# Editing a minibinder against a Clostridium zinc hydrolase

The target is a Zn-dependent hydrolase of the metallo-beta-lactamase superfamily, from Clostridium. Its binding site is built mostly from loops and mixes charged, polar and hydrophobic side chains.

Target sequence: MKLTWYGHSCFLLETSNNTKILMDPFNSKIGYIPFKGSVDIVTISHDHFDHSNLTNLDCEPQIINSTNEYLIDSIKITGIPSFHDDQNGLKRGPNIIFLFEVDNLRLCHLGDLGHMLNDDYKDLLGNIDVLMIPVGDLYTIDGKTAYRICDLLSPKYIIPMHYKTPNLSFLLRGPEEFLIASKNVSKLPSNTLNTEDLLVSTENTAKVLLLSPPQI

The binder has 69 residues and three helices.

Starting sequence: QYDKVIAIVKGEMNLFQKENPRGKGNTMEENIEEIAELVIERLRSQGKEPSEEEKEEIRRLVDELWRSV

Predicted starting complex, target first:
Amino acid sequence: MKLTWYGHSCFLLETSNNTKILMDPFNSKIGYIPFKGSVDIVTISHDHFDHSNLTNLDCEPQIINSTNEYLIDSIKITGIPSFHDDQNGLKRGPNIIFLFEVDNLRLCHLGDLGHMLNDDYKDLLGNIDVLMIPVGDLYTIDGKTAYRICDLLSPKYIIPMHYKTPNLSFLLRGPEEFLIASKNVSKLPSNTLNTEDLLVSTENTAKVLLLSPPQI
Amino acid sequence: QYDKVIAIVKGEMNLFQKENPRGKGNTMEENIEEIAELVIERLRSQGKEPSEEEKEEIRRLVDELWRSV
């Protein structure tokens, strides 16, 4: 599979069968260039507007924006309820954690998670091959809380997201607090991963993959 | 001109979040109203009195962007 970071919390997953899953397409006003083209599935962790961030798509994909279980051919997508703040949604509303079971991998996208996770979440999520986790503070969990979640969930690979970059027009913190706590960090020269390359790793320590932001 | 208003909204959101890093204990709607008022006051300080239609548009932009981050 190919995983591409479009910035903020937006990822495109292209499966071995050429199914395209777009995760958390953002508002075009935040400073990144939106995804343009066709996808089969869109997952939305916390969108409250009818004018969703879907205006740049050339298609009518299946929209997944609920805390349900979806089976689409050989792809299983599970939405798990959470909050975009630490006050049960009072300030920023609900957030959906998405678990993707596809091509014999378990990928987890935490969305714009605003609170610490407990052991119930660990039990629901199970083994995680790739975790996409917000680290930018202010609107989401901070880097310290993100590190504690990684310690709890014990994912094989970690992709920081939702943090300050030159592209972003909104105030966030950089990934530095999270990276300082992490012992095993690889800075990648691209915004794209081939997941087959990850499967060959034999390391016992979770590995942080710091993707390059998309080019302007 | 619409792009200029978007830039003002972003600026006021950044300032609001910097001054309130833990939040104000306000609801989502209360924060949207407060940020929209800050945008309107910024326009007034520049000698621009927004119409009622423009104020409604500002509120919609703030609502859209505040929920997006």
């Amino acid at each position: 599979m190919k995983l591409t970071w479009y910035g903020h919390s937006c990822f495109l997953l292209e499966t071995s069968n050429n199914t395209k899953i777009l995760m958390d397409p953002f508002n075009s006003k935040i400073g990144y260039i939106p995804f343009k083209g066709s996808v089969d599935i869109v997952t939305i962790s916390h969108d409250h507007f009818d004018h969703s961030n879907l205006t740049n798509l050339d298609c009518e994909p299946q929209i997944i924006n609920s805390t349900n279980e979806y089976l689409i051919d050989s792809i299983k997508i599970t939405g798990i309820p959470s909050f975009h703040d630490d006050q049960n949604g009072l300030k920023r509303g609900p957030n959906i954690i998405f678990l993707f079971e596809v091509d014999n991998l378990r990928l987890c996208h935490l969305g714009d998670l605003g609170h610490m996770l407990n052991d119930d979440y660990k039990d629901l999520l199970g083994n995680i091959d790739v975790l996409m986790i917000p680290v930018g503070d202010l609107y989401t969990i901070d880097g310290k809380t993100a590190y504690r979640i990684c310690d709890l969930l014990s994912p094989k690979y970690i992709i920081p997201m939702h943090y300050k970059t030159p592209n972003l027009s909104f105030l966030l913190r950089g990934p530095e607090e999270f990276l300082i706590a992490s012992k095993n960090v690889s800075k990648l020269p691209s915004n794209t991963l081939n997941t087959e390359d990850l499967l060959v790793s034999t390391e016992n320590t979770a590995k942080v993959l710091l993707l390059s932001p998309p080019q302007i | 001109q619409y792009d200029k208003v978007i830039a003002i909204v972003k600026g006021e959101m950044n300032l609001f979040q910097k001054e309130n890093p833990r939040g104000k204990g306000n609801t989502m709607e209360e924060n949207i109203e407060e940020i929209a008022e800050l945008v309107i006051e910024r326009l007034r300080s520049q000698g621009k009195e927004p119409s009622e239609e423009e104020k409604e548009e500002i509120r919609r932009l703030v609502d859209e962007l505040w929920r997006s981050v």

All structures and binding effects described here are computed, not measured. Each mutant is made from the best design so far and compared with it, and an edit carries forward only when it improves on that design.

## M28V

Q: What does M28V, a shorter, branched side chain in the binder's second helix, do?

A: The mutant scores below the starting design. Met28 lies against target Lys91 and Arg92 and shares a backbone hydrogen bond with Leu90. Valine keeps that bond and the Arg92 contact but loses Lys91, perhaps for lack of reach.

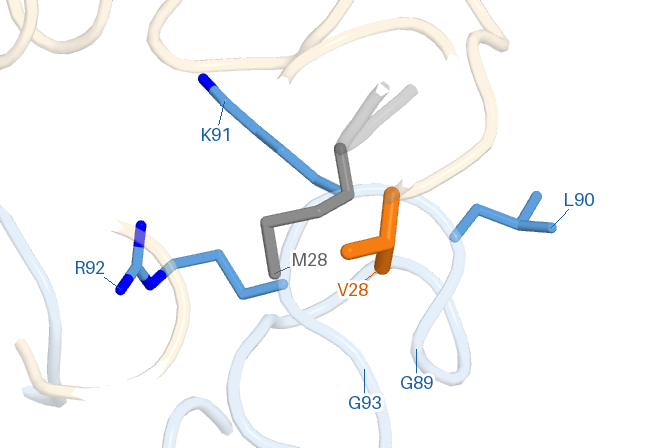
M28V is shown with the old side chain in gray, the new one in orange and target residues, including Leu90, Lys91 and Arg92, in blue. Only one of the repeated predictions is pictured each time, with dashes for its possible hydrogen bonds; the text goes by what most predictions agree on, which may be fewer bonds.

## L65D

Q: How does L65D, which puts an acid in the third helix, fare?

A: It is expected to be a far weaker binder. Leu65 rests against target Lys29 and Phe170, whereas the mutant cannot be placed reliably on the target. A likely reason is the cost of burying a charge beside an aromatic ring.

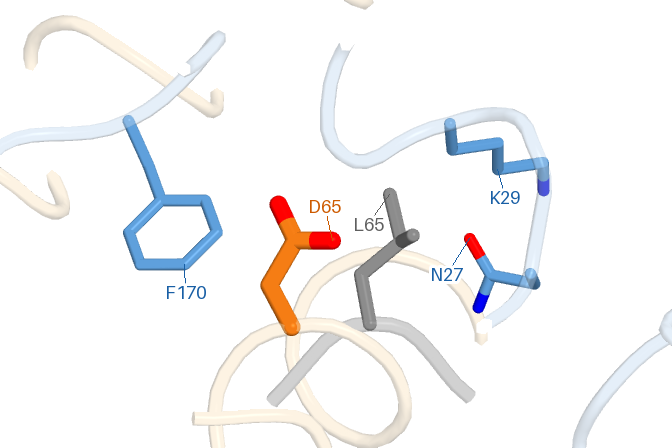
L65D is shown with target Asn27, Lys29 and Phe170.

## M28D

Q: And M28D, which puts an acid in the second helix?

A: This mutant scores far above the start and becomes the best design so far. Like methionine, Asp28 touches target Arg92, but it adds a salt bridge, and its backbone hydrogen bond moves from target Leu90 to Lys91. The charge pairing probably drives the gain, though binder Thr27, Ser68 and Val69 also pick up contacts.

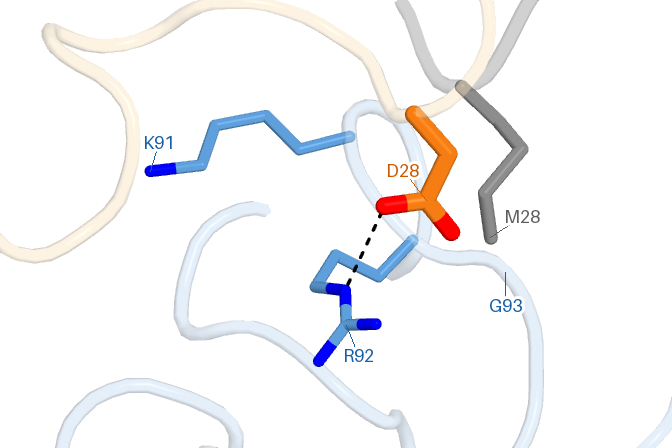
M28D appears beside target Lys91, Arg92 and Gly93.

## E64M

Q: With Asp28 in place, what follows from E64M in the third helix?

A: A weaker binder is expected. Glu64 forms a hydrogen bond with target Asn27 and a salt bridge with Lys29, although it sits near the like-charged Asp50. Methionine only grazes Asn27 and Asp50. The lost polar interactions seem to outweigh any relief from repulsion.

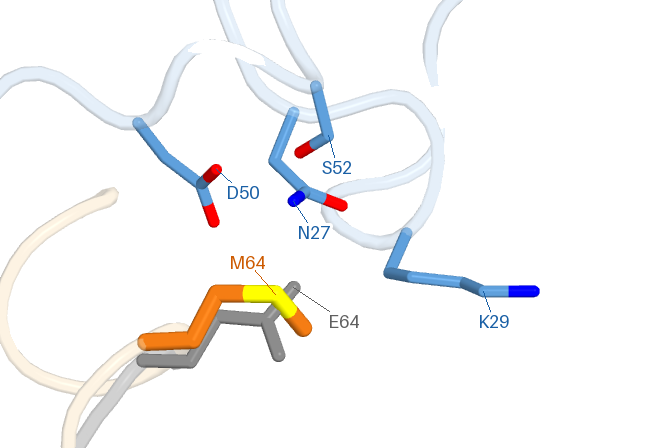
E64M is drawn among target Asn27, Lys29, Asp50 and Ser52.

## D28G

Q: What happens when D28G removes this second-helix side chain altogether?

A: The mutant scores far below the best design so far. Glycine makes backbone hydrogen bonds with target Leu90 and Lys91, but aspartate's packing and salt bridge with Arg92 are gone. Backbone bonding apparently cannot replace them, and glycine may also loosen the helix.

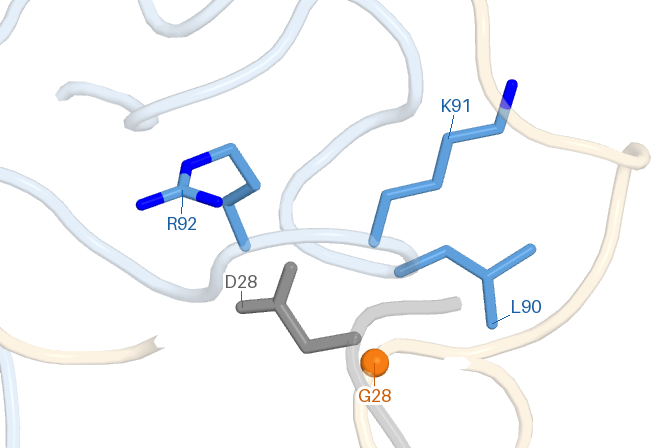
D28G is shown with target Leu90, Lys91 and Arg92.

## D28E

Q: D28E keeps the charge and adds one methylene group. What is the result?

A: It is expected to be a much weaker binder. Glu28 still touches target Arg92, but makes neither the salt bridge nor the backbone hydrogen bond with Lys91. Negative charge alone seems insufficient: the side chain's length probably decides whether the carboxylate meets its partner.

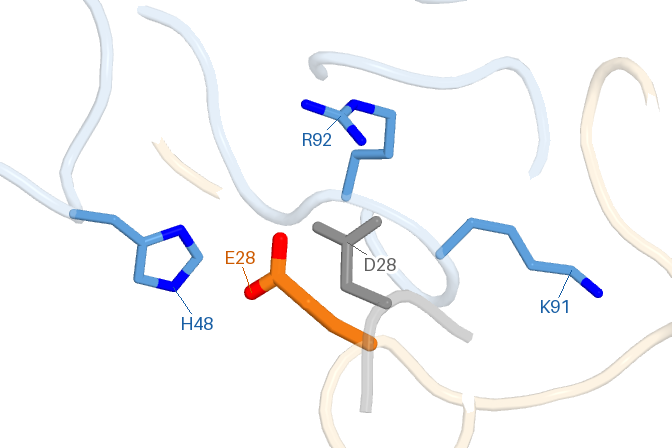
D28E appears with target His48, Lys91 and Arg92.

## Q17D

Q: Turning to the first helix, how does Q17D compare?

A: It scores far below the best design so far. Gln17 lies against target Tyr139, and aspartate exchanges that packing for a hydrogen bond. Nearby, binder Asn14 stops packing against target Leu171. A short, charged group may be poorly suited to this largely hydrophobic patch.

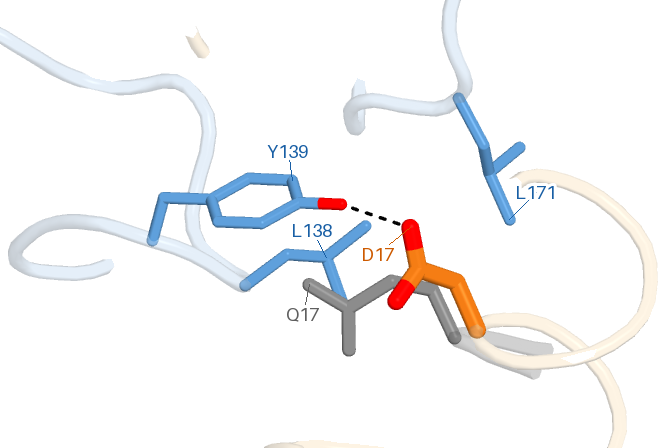
Q17D is drawn beside target Leu138, Tyr139 and Leu171.

## K18E

Q: What about K18E, a charge reversal one residue along the same helix?

A: The mutant scores about level with the best design so far, so Lys18 stays. Lysine and glutamate each just brush target Leu171, and no other contacts change. Charge seems to matter little at this edge of the interface.

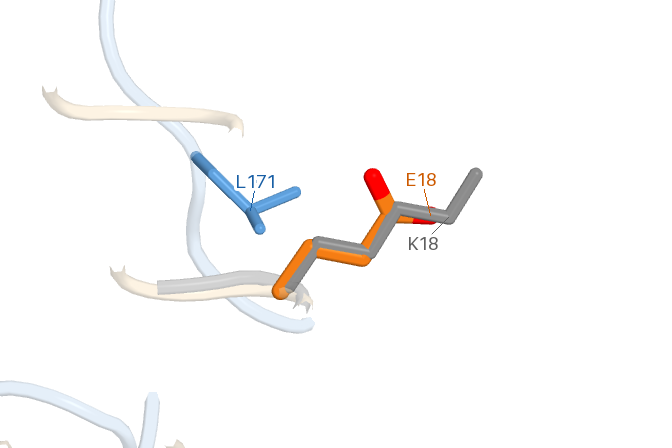
K18E is shown near target Leu171.

## E64W

Q: What does E64W, a large aromatic ring in the third helix, bring?

A: This mutant is expected to be a weaker binder. Tryptophan lies against target Asn27 and Lys29 but lacks glutamate's hydrogen bond and salt bridge to them. As with methionine, binder Leu61 and Ser68 also lose their packing. Both edits suggest that polar pairing matters more here than hydrophobic bulk.

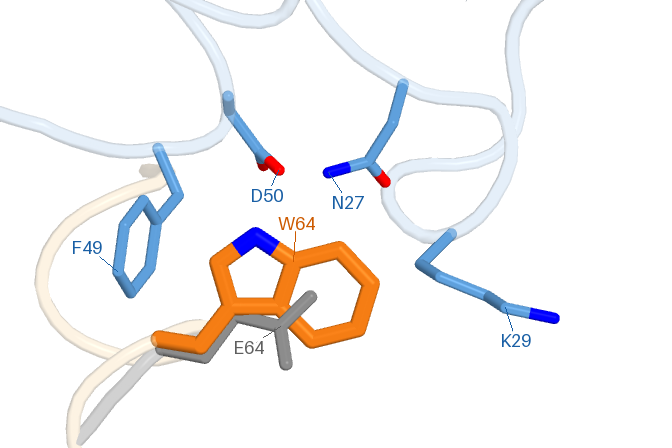
E64W appears among target Asn27, Lys29, Phe49 and Asp50.

## Q17Y

Q: And an aromatic ring in the first helix, Q17Y?

A: It scores below the best design so far. Tyrosine keeps glutamine's contact with target Tyr139, leans on Leu138 and hydrogen-bonds to that leucine's backbone. Meanwhile, target Asp137 switches its salt bridge from binder Arg22 to Lys24, and binder Leu61 leaves target Lys29. These mixed changes do not clearly explain the decline.

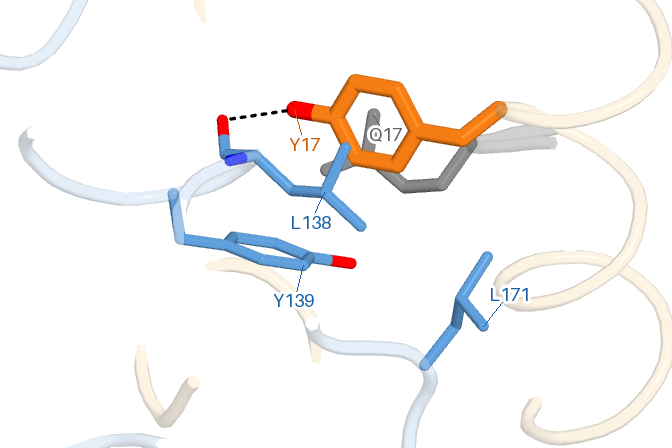
Q17Y is shown with target Leu138, Tyr139 and Leu171.

## Q17R

Q: Where does Q17R, with its long, positive side chain, land?

A: Predicted binding is about unchanged, and Gln17 stays. Arginine extends from target Tyr139 to Leu138 and Leu171 and hydrogen-bonds to the Leu138 backbone. It also brings a positive charge close to target Arg92, so repulsion may cancel the added packing.

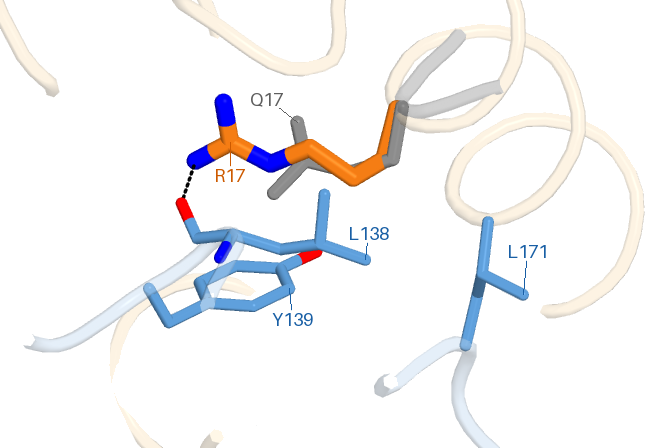
Q17R is drawn with target Leu138, Tyr139 and Leu171.

## N14E

Q: One turn earlier in the first helix, what is the effect of N14E?

A: The mutant scores below the best design so far. Asn14 hydrogen-bonds to the backbone of target Ser169 and Leu171 and nestles against Phe170 and Leu171. Glutamate holds no lasting contact, and binder Lys10 and Leu65 also lose touch with Phe170. Unlike an amide, a carboxylate cannot donate hydrogen bonds, which may make it a poor match for this loop.

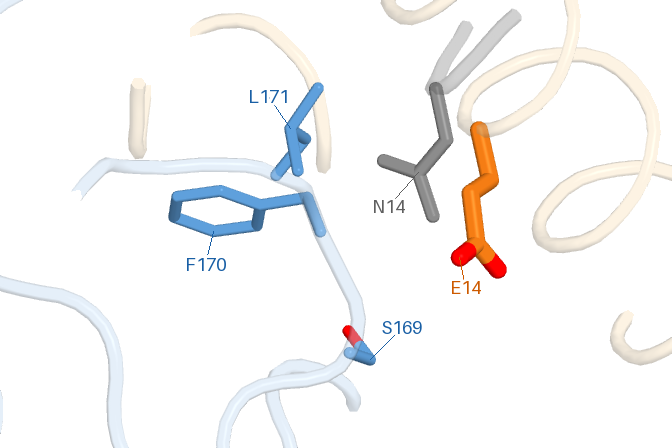
N14E appears beside target Ser169, Phe170 and Leu171.

## D28N

Q: Back in the second helix, what happens when D28N turns the acid into an amide?

A: The expectation is a weaker binder. Asparagine retains the backbone bond with target Lys91 and the packing against Arg92, but a hydrogen bond to the Arg92 backbone replaces the salt bridge. The drop is smaller than with glutamate, suggesting that aspartate's shape and charge both contribute.

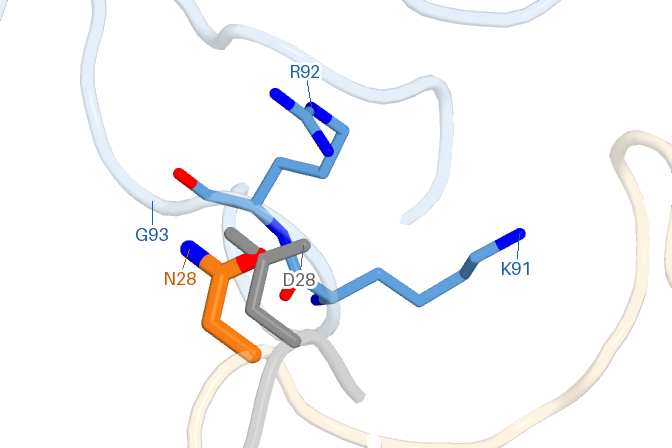
D28N is shown with target Lys91, Arg92 and Gly93.

## Q17M

Q: How does Q17M, a flexible, nonpolar side chain in the first helix, fare?

A: It scores above the best design so far and takes its place, carrying Met17 forward with Asp28. Methionine covers target Leu138 as well as Tyr139. In the adjoining binder loop, Pro21 now meets Leu138, and Arg22 gains a backbone hydrogen bond with it while losing its salt bridge to target Asp137. Tyrosine and arginine also reach Leu138, so methionine's advantage may lie in doing so without a rigid ring or a charge.

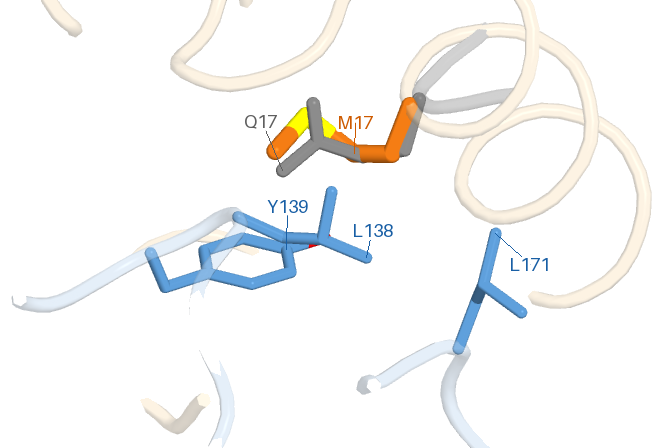
Q17M appears with target Leu138, Tyr139 and Leu171.

## K48I

Q: What does K48I do in the loop between the second and third helices?

A: The mutant scores about the same as the best design so far, and the edit is not kept. Neither lysine nor isoleucine makes a persistent contact with the target, which probably explains the indifference.

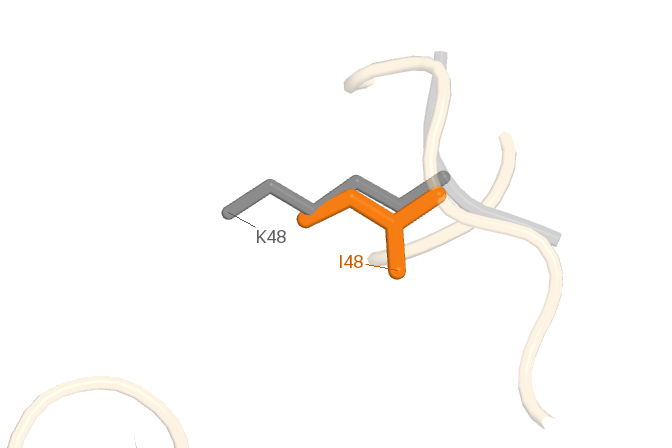
K48I is shown with no target residue near enough to draw.

## D28S

Q: What comes of D28S, a small hydroxyl side chain in the second helix?

A: It is expected to be a weaker binder. Ser28 makes backbone hydrogen bonds with target Leu90 and Lys91, and its hydroxyl also bonds to the Lys91 backbone. It gives up aspartate's packing and salt bridge with Arg92, however, again suggesting that neutral hydrogen bonds cannot fully replace that pairing.

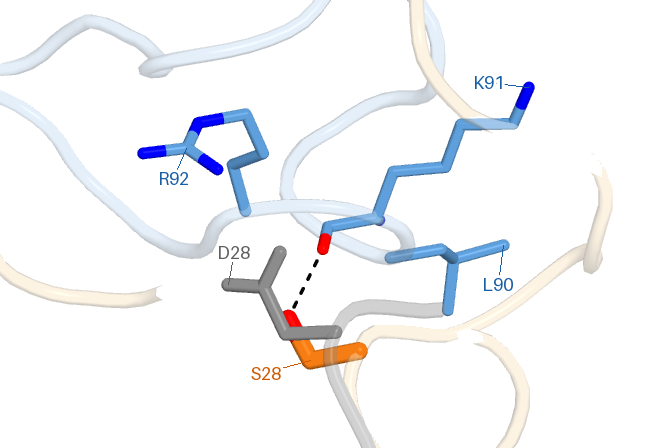
D28S is drawn beside target Leu90, Lys91 and Arg92.

## N14F

Q: N14F trades an amide for an aromatic ring in the first helix. How does it compare?

A: It scores far below the best design so far. No dependable bound arrangement emerges, so the new contacts are unknown. Phenylalanine cannot reproduce asparagine's hydrogen bonds to the backbone of target Ser169 and Leu171, and it may be too bulky for the space.

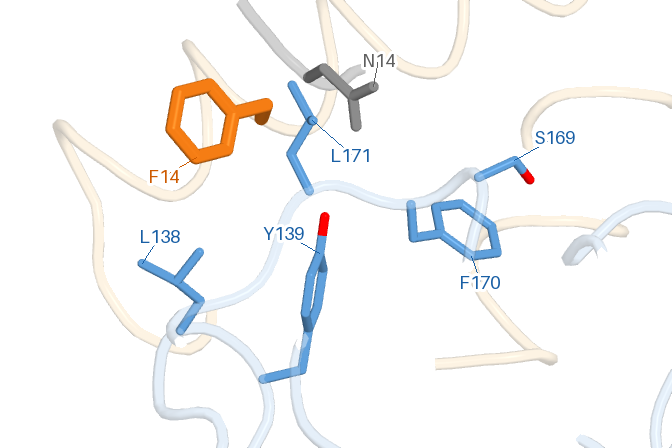
N14F appears among target Leu138, Tyr139, Ser169, Phe170 and Leu171.

## R22K

Q: What about R22K, in the loop after the first helix?

A: It scores roughly even with the best design so far, so Arg22 remains. Both residues lie against target Leu138 and hydrogen-bond to the backbones of Leu138 and Thr140. Lysine loses arginine's bond to the target Gly114 backbone but gains a salt bridge with Asp137, plausibly an even trade.

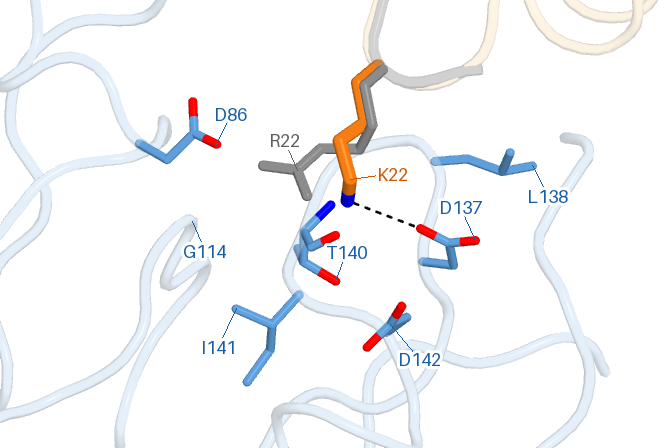
R22K is shown with target residues including Gly114, Asp137, Leu138 and Thr140.

## The final design: M28D+Q17M

The best design overall carries M28D+Q17M. It is expected to be a far stronger binder than the start, and its interface is modelled with confidence.

Final sequence: QYDKVIAIVKGEMNLFMKENPRGKGNTDEENIEEIAELVIERLRSQGKEPSEEEKEEIRRLVDELWRSV

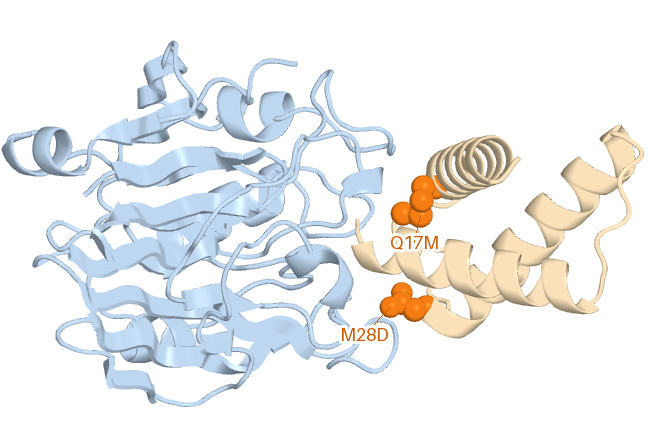
The whole final complex shows the target in pale blue and the binder in pale orange, with the M28D+Q17M side chains as orange spheres.

## What this target wants from a binder

The predictions favor aspartate at binder position 28, where a short acid pairs with target Arg92 while the backbone bonds to Lys91. At position 17 they favor methionine, flexible and uncharged, against target Leu138 and Tyr139.

They also favor keeping the small amide of Asn14 against the target backbone at Ser169 and Leu171, the acid of Glu64 beside target Asn27 and Lys29, and the hydrophobic Leu65 against target Lys29 and Phe170. Binder position 22 accepts arginine or lysine, and the edits tried at 18 and 48 make little difference.

The predictions argue against aspartate at 17 or 65, tyrosine at 17, glutamate or phenylalanine at 14, and hydrophobic replacements at 64. At 28, even glutamate and asparagine fall short of aspartate. Across this site, a side chain whose length and chemistry fit its partner appears to count for more than one that simply adds contacts.